# An antibody Fv against a colicin-like immunity protein

The Fv covers a mostly helical surface of the self-protective colicin-like immunity protein from Paenibacillaceae. Acidic and aromatic side chains make up much of this surface, alongside a pair of arginines and tyrosine-bearing loops.

Target sequence: MGERSPKDRLYWLLQLLKNNQINLSVFCDEFHITYDHDLEYDSLTAEEDKLFEELARTASRFSENADDHFMYPNVYTTSEEILKITSNIFNKLNIV

Starting Fv: VH: QVQLQESGPGLVKPSETLSLTCTVSGFSVNFLFVHWVRQAPGKGLEWLGVIYLSGSTTYNTPFTSRLTISVDTSKNQFSLKLSSVTAADTAVYYCARSEFRPFDHWGQGTLVTVSS VL: EIVLTQSPDFQSVTPKEKVTITCRASQSVSRDLHWYQQKPDQSPKLLIKHASELQSGIPSRFSGSGSGTDFTLTINSLEAEDAATYYCQQGKNGIYTFGQGTKLEIK

Here is the predicted structure of the unmutated complex.
């Protein structure tokens, strides 16, 4: 079967984000859920493990709801934080 | 440190709705995902479902029609509602935090008995 | 659904002995198999994560091994406080299951 592995799906989501082909909220949900539910963690290199875990953890707290950020400024993740982390990943892993 | 504590009525009548609360202290960037797990007296552990901070949920298949897990961020509380209960739903109910699959923090558990 | 089957169901052991508990998964879970200790009237406590990683604060006499479908929890020099029920757990595909449990009693 030619189905996309969980690791390939994480890369595919990064490509969609880089190319402005996915909403940020949808990207965050799909990325951290794929990481948590489907990924075989020993399929990652050490660099991938570090980068993807940080993104998955940060994405799991993402919210565009102003009330969430007002009430819990040290808990919920902003769009700026996600974009900063993903921009670093785009460079380090040469995402096209 | 993240700490979890279950609370709610210890006795529920058959056909009614079981309603529990998990209160979380230490709500911070280390907080990830809350699960509900139950254990019938003398039996093993049974996973019920998970809620992510985004509000997304996944339920164990047998419970999809009866189970609701929710979060109230104003109270740092996670809730479980299980409708149409029977004696088979008598158990100790736990809330637990996962760190990408293993459950590294558990509440103390609360016994719920379903009896007329 | 992935079924986890533990062996044995019960074992009576003497302090200082090496104890081995197994967990067999009905499908491969790679290394995503976790072990818990539960003492009477207490919550479960995480011992081993991802097959072999010792959780912080857990004594080094506990160890785990295996991958795929066959996993082992080992207690290398049993202490009286280790009397408990032990569970394995997996969470592949977002659906979590536990083994049926293994009860250890100390003579």

All structures and binding outcomes here are computational estimates, and none has been measured. Numbering is sequential along each chain. Binder residues carry the prefix VH or VL, and unprefixed residues belong to the target.

Initially, CDR-H3 lies against Y35, D36 and R57, CDR-H2 meets the helix from D29 to H37, CDR-H1 reaches R61 and Y72, and VL covers E40 to D42. Each mutant is built on and ranked against the incumbent, the best design so far.

## CDR-H2 and CDR-H1

VH L53W, in CDR-H2, leaves predicted affinity about the same and is not kept. The leucine rests against Y76, whereas the tryptophan hydrogen-bonds to D29. Nearby, VH Y52 gains a bond to D29 but releases H37, so gains and losses may cancel.

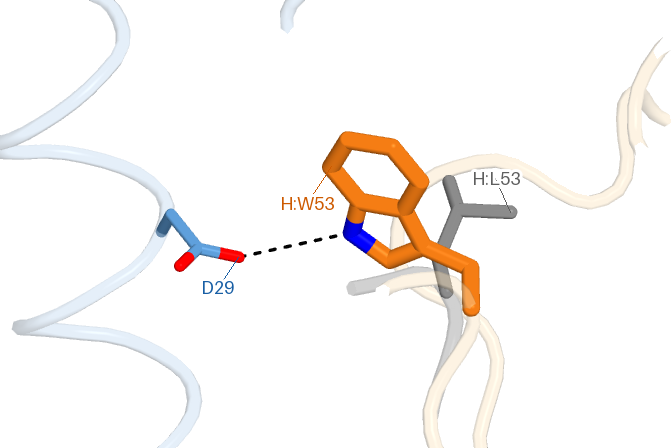
VH L53W beside D29, with the old binder laid onto the new pose, the old side chain gray, the new one orange and the target blue. In every panel, a dashed line is a polar contact in that particular model; only those that persist from model to model count as bonds in the text.

With VH T58H, also in CDR-H2, predicted affinity increases greatly, and this mutant becomes the incumbent. The threonine only grazes H37, while the longer histidine packs against it and forms a hydrogen bond. In this pose, that pairing appears to outweigh the H37 contacts lost by VH Y52 and VL N93.

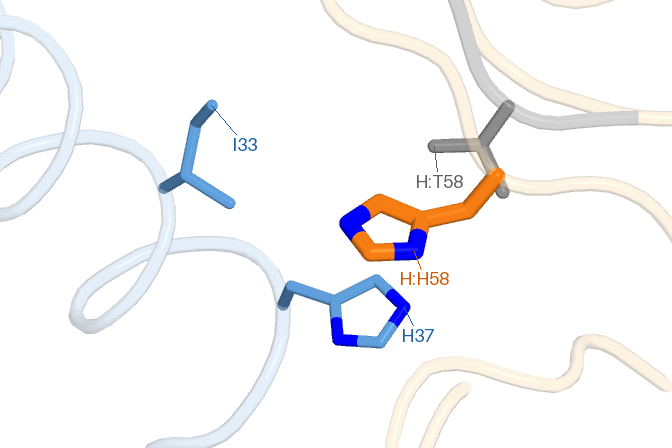
VH T58H with target residues I33 and H37.

VH F31I, in CDR-H1, makes no clear difference to predicted binding and is set aside. The phenylalanine only brushes R61 and the isoleucine has no steady partner, so little changes at the interface.

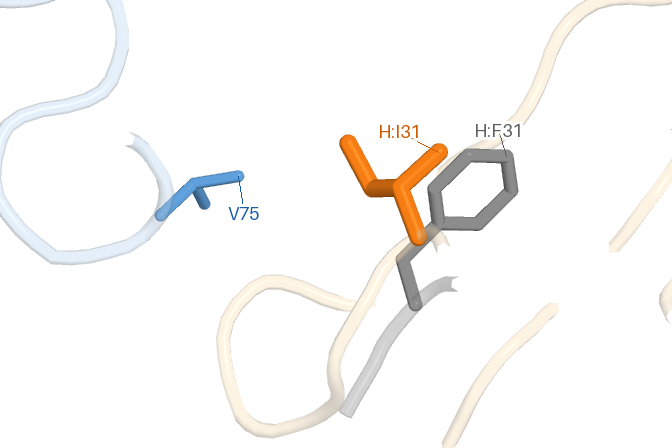
VH F31I shown with V75.

## Across the three VH loops

A mutant combining VH L32F, VH Y52S and VH R101Y, one in each CDR, is far less likely to bind, by the model. In the incumbent, VH L32 touches R57, VH Y52 lies against H32, I33 and D36, and VH R101 hydrogen-bonds to the backbone of D36 and L39. The mutant cannot be placed reliably, so its contacts are unknown. Losing the arginine's multiple hydrogen-bond donors is one plausible cause, but no mutation is isolated.

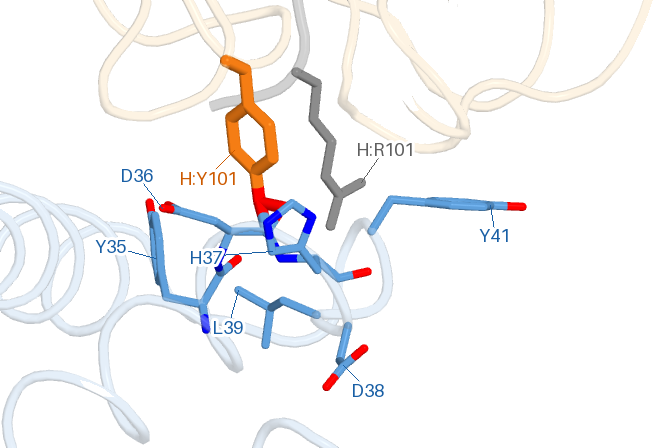
VH R101Y with Y35 through L39 and Y41.

Combining VH V34W in CDR-H1, VH S54R in CDR-H2 and VH P102A in CDR-H3 increases predicted affinity, and all three are carried forward. The serine's hydrogen bond to D29 gives way to arginine salt bridges with D29 and E30, a good charge match. VH positions 34 and 102 have no steady target contact before or after, though they could affect loop shape. The pose also shifts, bringing VH F31 onto R61 and S63 as VH V29 leaves R61, so the arginine cannot take sole credit.

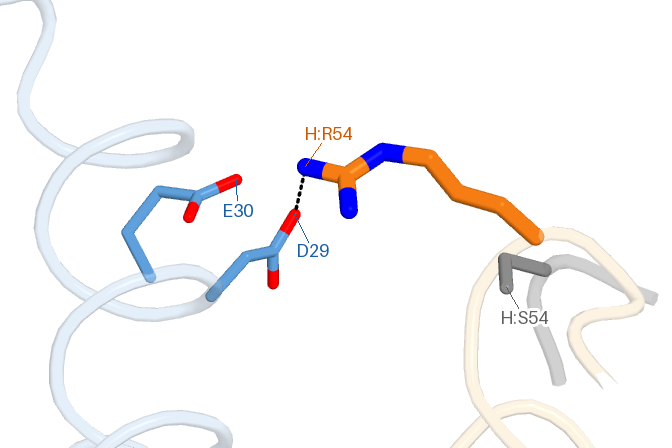
VH S54R with D29 and E30, the old binder laid onto the new pose.

## The VL edge and neighboring VH loops

Pairing VH G26T in CDR-H1 with VL K92H in CDR-L3 has little effect on predicted affinity, and the incumbent stays. The threonine adds packing against Y72. The histidine still touches E40 but lacks the lysine's salt bridge, a loss that the added packing may offset.

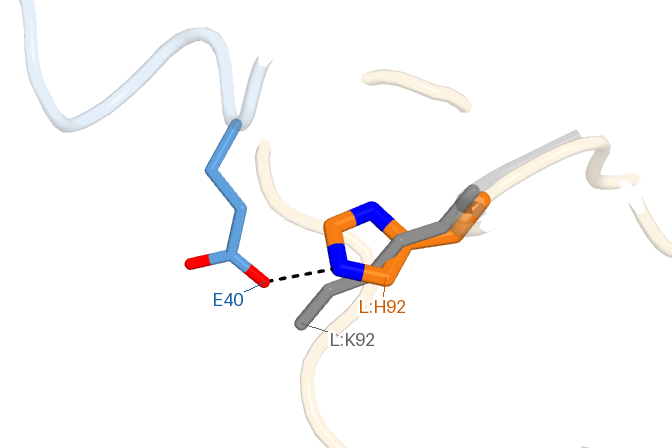
VL K92H beside E40.

VL R31F, in CDR-L1, decreases predicted affinity. The arginine hydrogen-bonds to Y35, lies along Y41 and forms a salt bridge with D49. Phenylalanine offers neither a charge nor a side-chain donor, and it finds no lasting contact, even with the aromatic Y41.

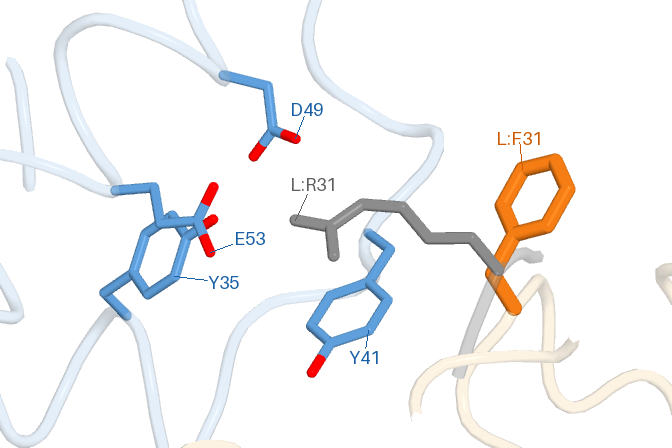
VL R31F with Y35, Y41, D49 and E53.

With VH L32F, VH F100S and the CDR-L3 mutation VL G94E together, predicted affinity falls steeply. The ring of VH F100, in CDR-H3, nestles among Y35, D36, E53, A56 and R57, while serine only hydrogen-bonds to D36. The new glutamate touches H37 but brings negative charge close to D38. Lost packing and repulsion probably outweigh the closer fit of VH F32 against H32, S60 and R61.

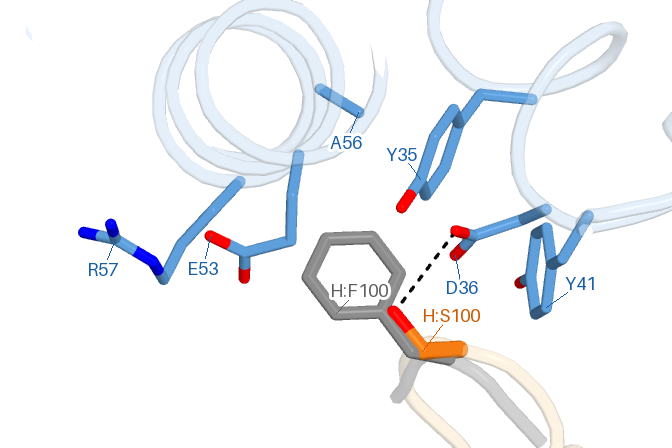
VH F100S among Y35, D36, Y41, E53, A56 and R57.

VL R31E makes the Fv less likely to bind, by the model. Like phenylalanine, glutamate keeps none of the arginine's contacts with Y35, Y41 and D49. The two results suggest that this position needs a positive side chain long enough to reach D49.

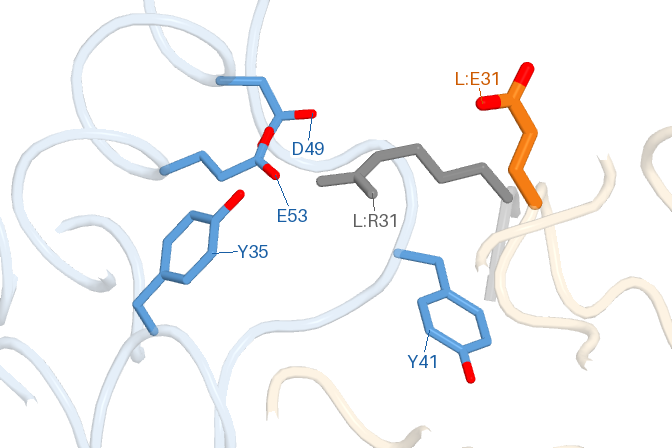
VL R31E with Y35, Y41, D49 and E53.

## CDR-H3 and its surroundings

When VH F31D is paired with VH F100N, predicted affinity decreases. The aspartate hydrogen-bonds to Y76 but gives up the ring's contacts with R61 and S63. The asparagine retains only a backbone bond to D36. This again points to aromatic packing at VH position 100, although both replacements there come with other mutations.

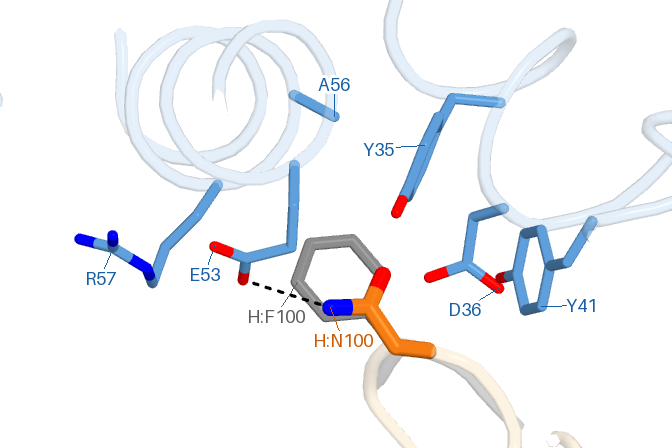
VH F100N among Y35, D36, Y41, E53, A56 and R57.

VH R101V with VL K92N produces a large drop in predicted affinity. Valine cannot reproduce the arginine's hydrogen bonds to the backbone of D36 and L39, and it loses the contact with Y41. Asparagine scarcely reaches E40, the lysine's salt-bridge partner. Removing two long, positive side chains from this acidic stretch is the likely cost.

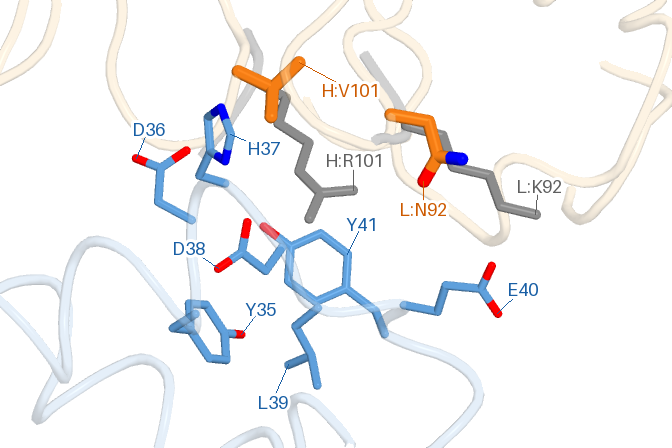
VH R101V and VL K92N with the stretch from Y35 to Y41.

## CDR-H1 near R61 and Y76

On its own, VH L32G makes binding much less likely, by the model. The leucine only skims H32, S60 and R61, so its direct contacts do not explain the size of the effect. Glycine makes no steady contact, and neighboring VH F31 loses R61, which suggests that the leucine helps hold the loop in shape.

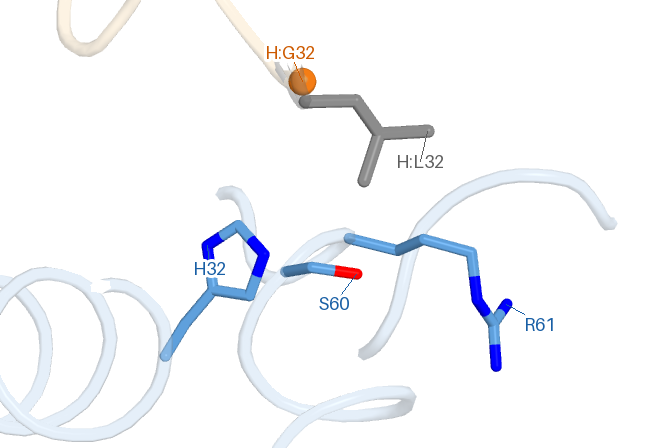
VH L32G with H32, S60 and R61.

The combination of VH F31V, VL R31K and VL G94K is about as likely to bind as the incumbent, by the model, and is not adopted. Valine keeps R61 and Y76 but loses S63. VL K31 preserves the Y41 packing and D49 salt bridge, consistent with a preference for positive charge there. VL K94 adds a salt bridge to D38, without a net benefit for the set.

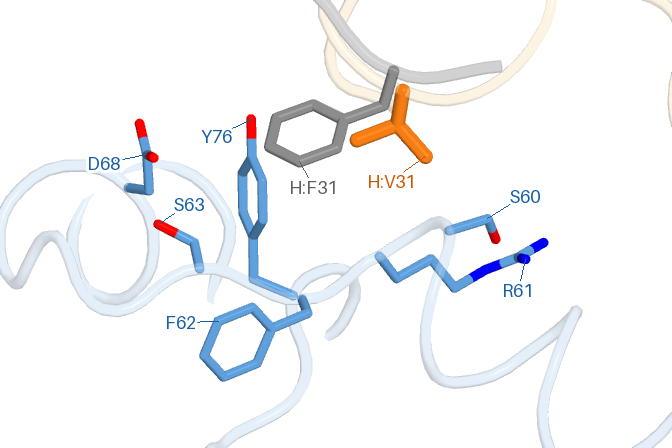
VH F31V with S60 through S63, D68 and Y76.

VH F31L together with the CDR-H2 reversion VH H58T increases predicted affinity, and the pair enters the incumbent. Leucine holds R61 and Y76, while VH S28 settles against Y72 and Y76 and bonds to the latter through its side chain. Before this change, VH H58 only grazes H37, so the earlier shift in pose may have made it dispensable. The restored threonine has no steady contact, and the two mutations' contributions cannot be separated.

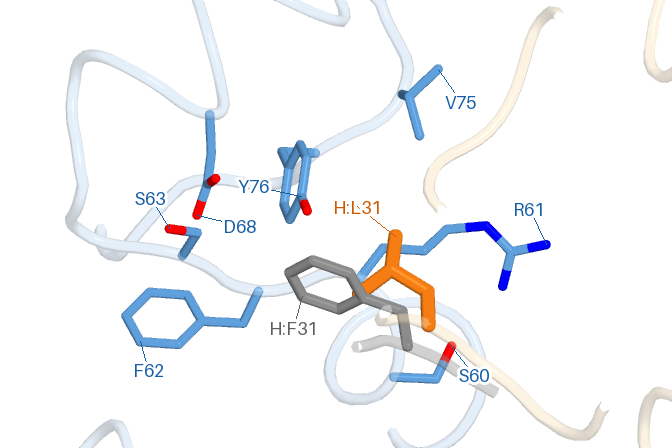
VH F31L with S60 through S63, D68, V75 and Y76.

## Around I33, R57 and R61

For VH Y52Q, VH E99D and VL N93H together, predicted affinity decreases sharply. In CDR-H3, VH E99 forms salt bridges with both R57 and R61, but the shorter aspartate reaches only R61. Glutamine still touches I33 as the tyrosine does, and the CDR-L3 histidine gains a hydrogen bond to E40. The missing salt bridge may contribute, as may the loss of VH S28 packing against Y72 and Y76.

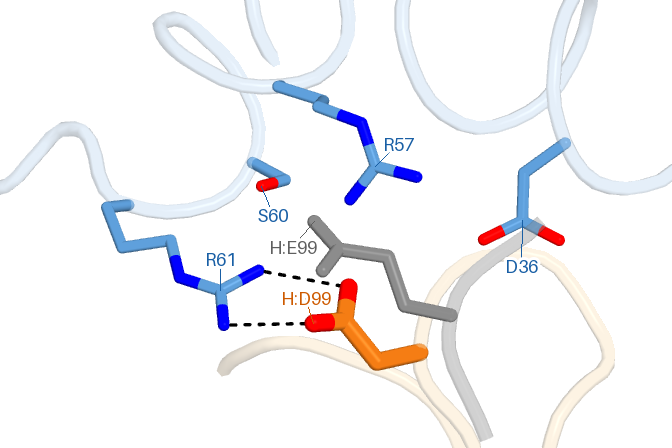
VH E99D with D36, R57, S60 and R61.

A mutant carrying VH F33Y in CDR-H1, VH E99Q and VL H50K in CDR-L2 is less likely to bind, by the model. Neutral glutamine replaces the salt bridges with hydrogen bonds to R57 and S60. Tyrosine loses the phenylalanine's close fit against I33, D36 and H37, and VH Y52 and VH L53 also release I33. The lysine's new salt bridges to D49 and E53 apparently do not compensate.

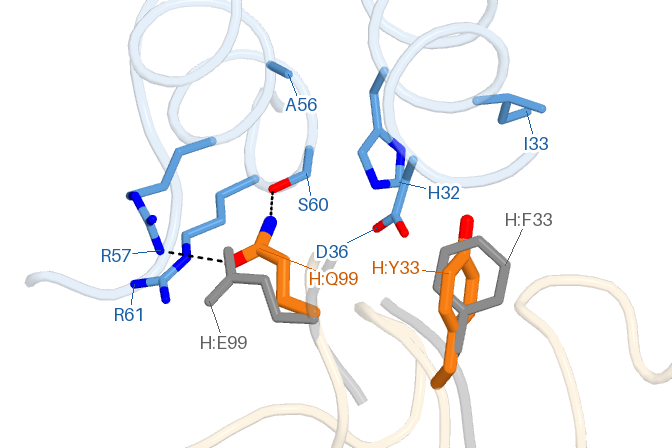
VH E99Q and VH F33Y with H32, I33, D36, R57, S60 and R61.

VH L31V leaves predicted affinity essentially unchanged, and the leucine stays. Both side chains rest against R61 and Y76, which suggests that either aliphatic residue serves at this CDR-H1 position.

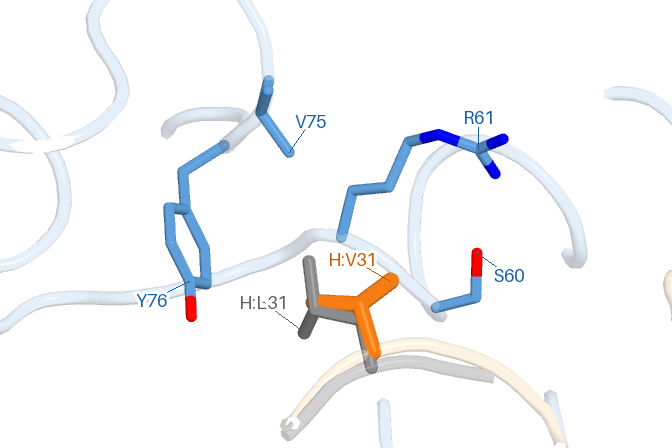
VH L31V with S60, R61, V75 and Y76.

## The interface as a whole

The best design is the incumbent formed by VH F31L and VH H58T. It differs from the start by VH F31L, VH V34W, VH S54R and VH P102A. Its interface is modelled with confidence, and its predicted affinity is far higher than that of the starting Fv.

Final Fv: VH: QVQLQESGPGLVKPSETLSLTCTVSGFSVNLLFWHWVRQAPGKGLEWLGVIYLRGSTTYNTPFTSRLTISVDTSKNQFSLKLSSVTAADTAVYYCARSEFRAFDHWGQGTLVTVSS VL: EIVLTQSPDFQSVTPKEKVTITCRASQSVSRDLHWYQQKPDQSPKLLIKHASELQSGIPSRFSGSGSGTDFTLTINSLEAEDAATYYCQQGKNGIYTFGQGTKLEIK

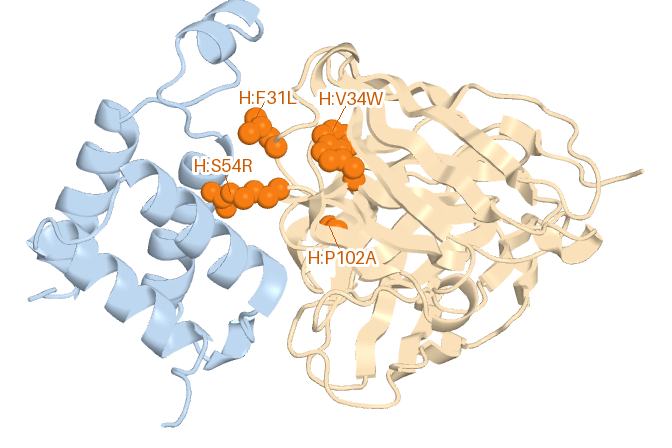
The final complex, with the target pale blue, the binder pale orange and side chains that differ from the start as orange spheres.

The predictions favor an interface centered on CDR-H3. A glutamate at VH 99 spans R57 and R61, an aromatic ring at VH 100 fits between the helices bearing Y35 and A56, and an arginine at VH 101 donates hydrogen bonds to the backbone around D36 and L39. Every mutant replacing one of these has lower predicted affinity, though each also carries other mutations.

Around this center, the model favors long, positive side chains facing the target's acids: VL 31 toward D49, VL 92 toward E40 and VH 54 toward D29. The evidence is most direct at VL 31, while VL 92 tolerates histidine in one pairing. Leucine or valine suits VH 31 against R61 and Y76, and VH F33 and VH Y52 provide aromatic cover for I33. Histidine at VH 58 appears useful only when the pose lets it engage H37.

The predictions argue against glycine at VH 32 and against phenylalanine or glutamate at VL 31. Less directly, they disfavor small polar residues at VH 100, a shortened or neutralized acid at VH 99, loss of the arginine at VH 101, and negative charge beside D38. In these mutants, added contacts at the rim do not make up for disrupting the center.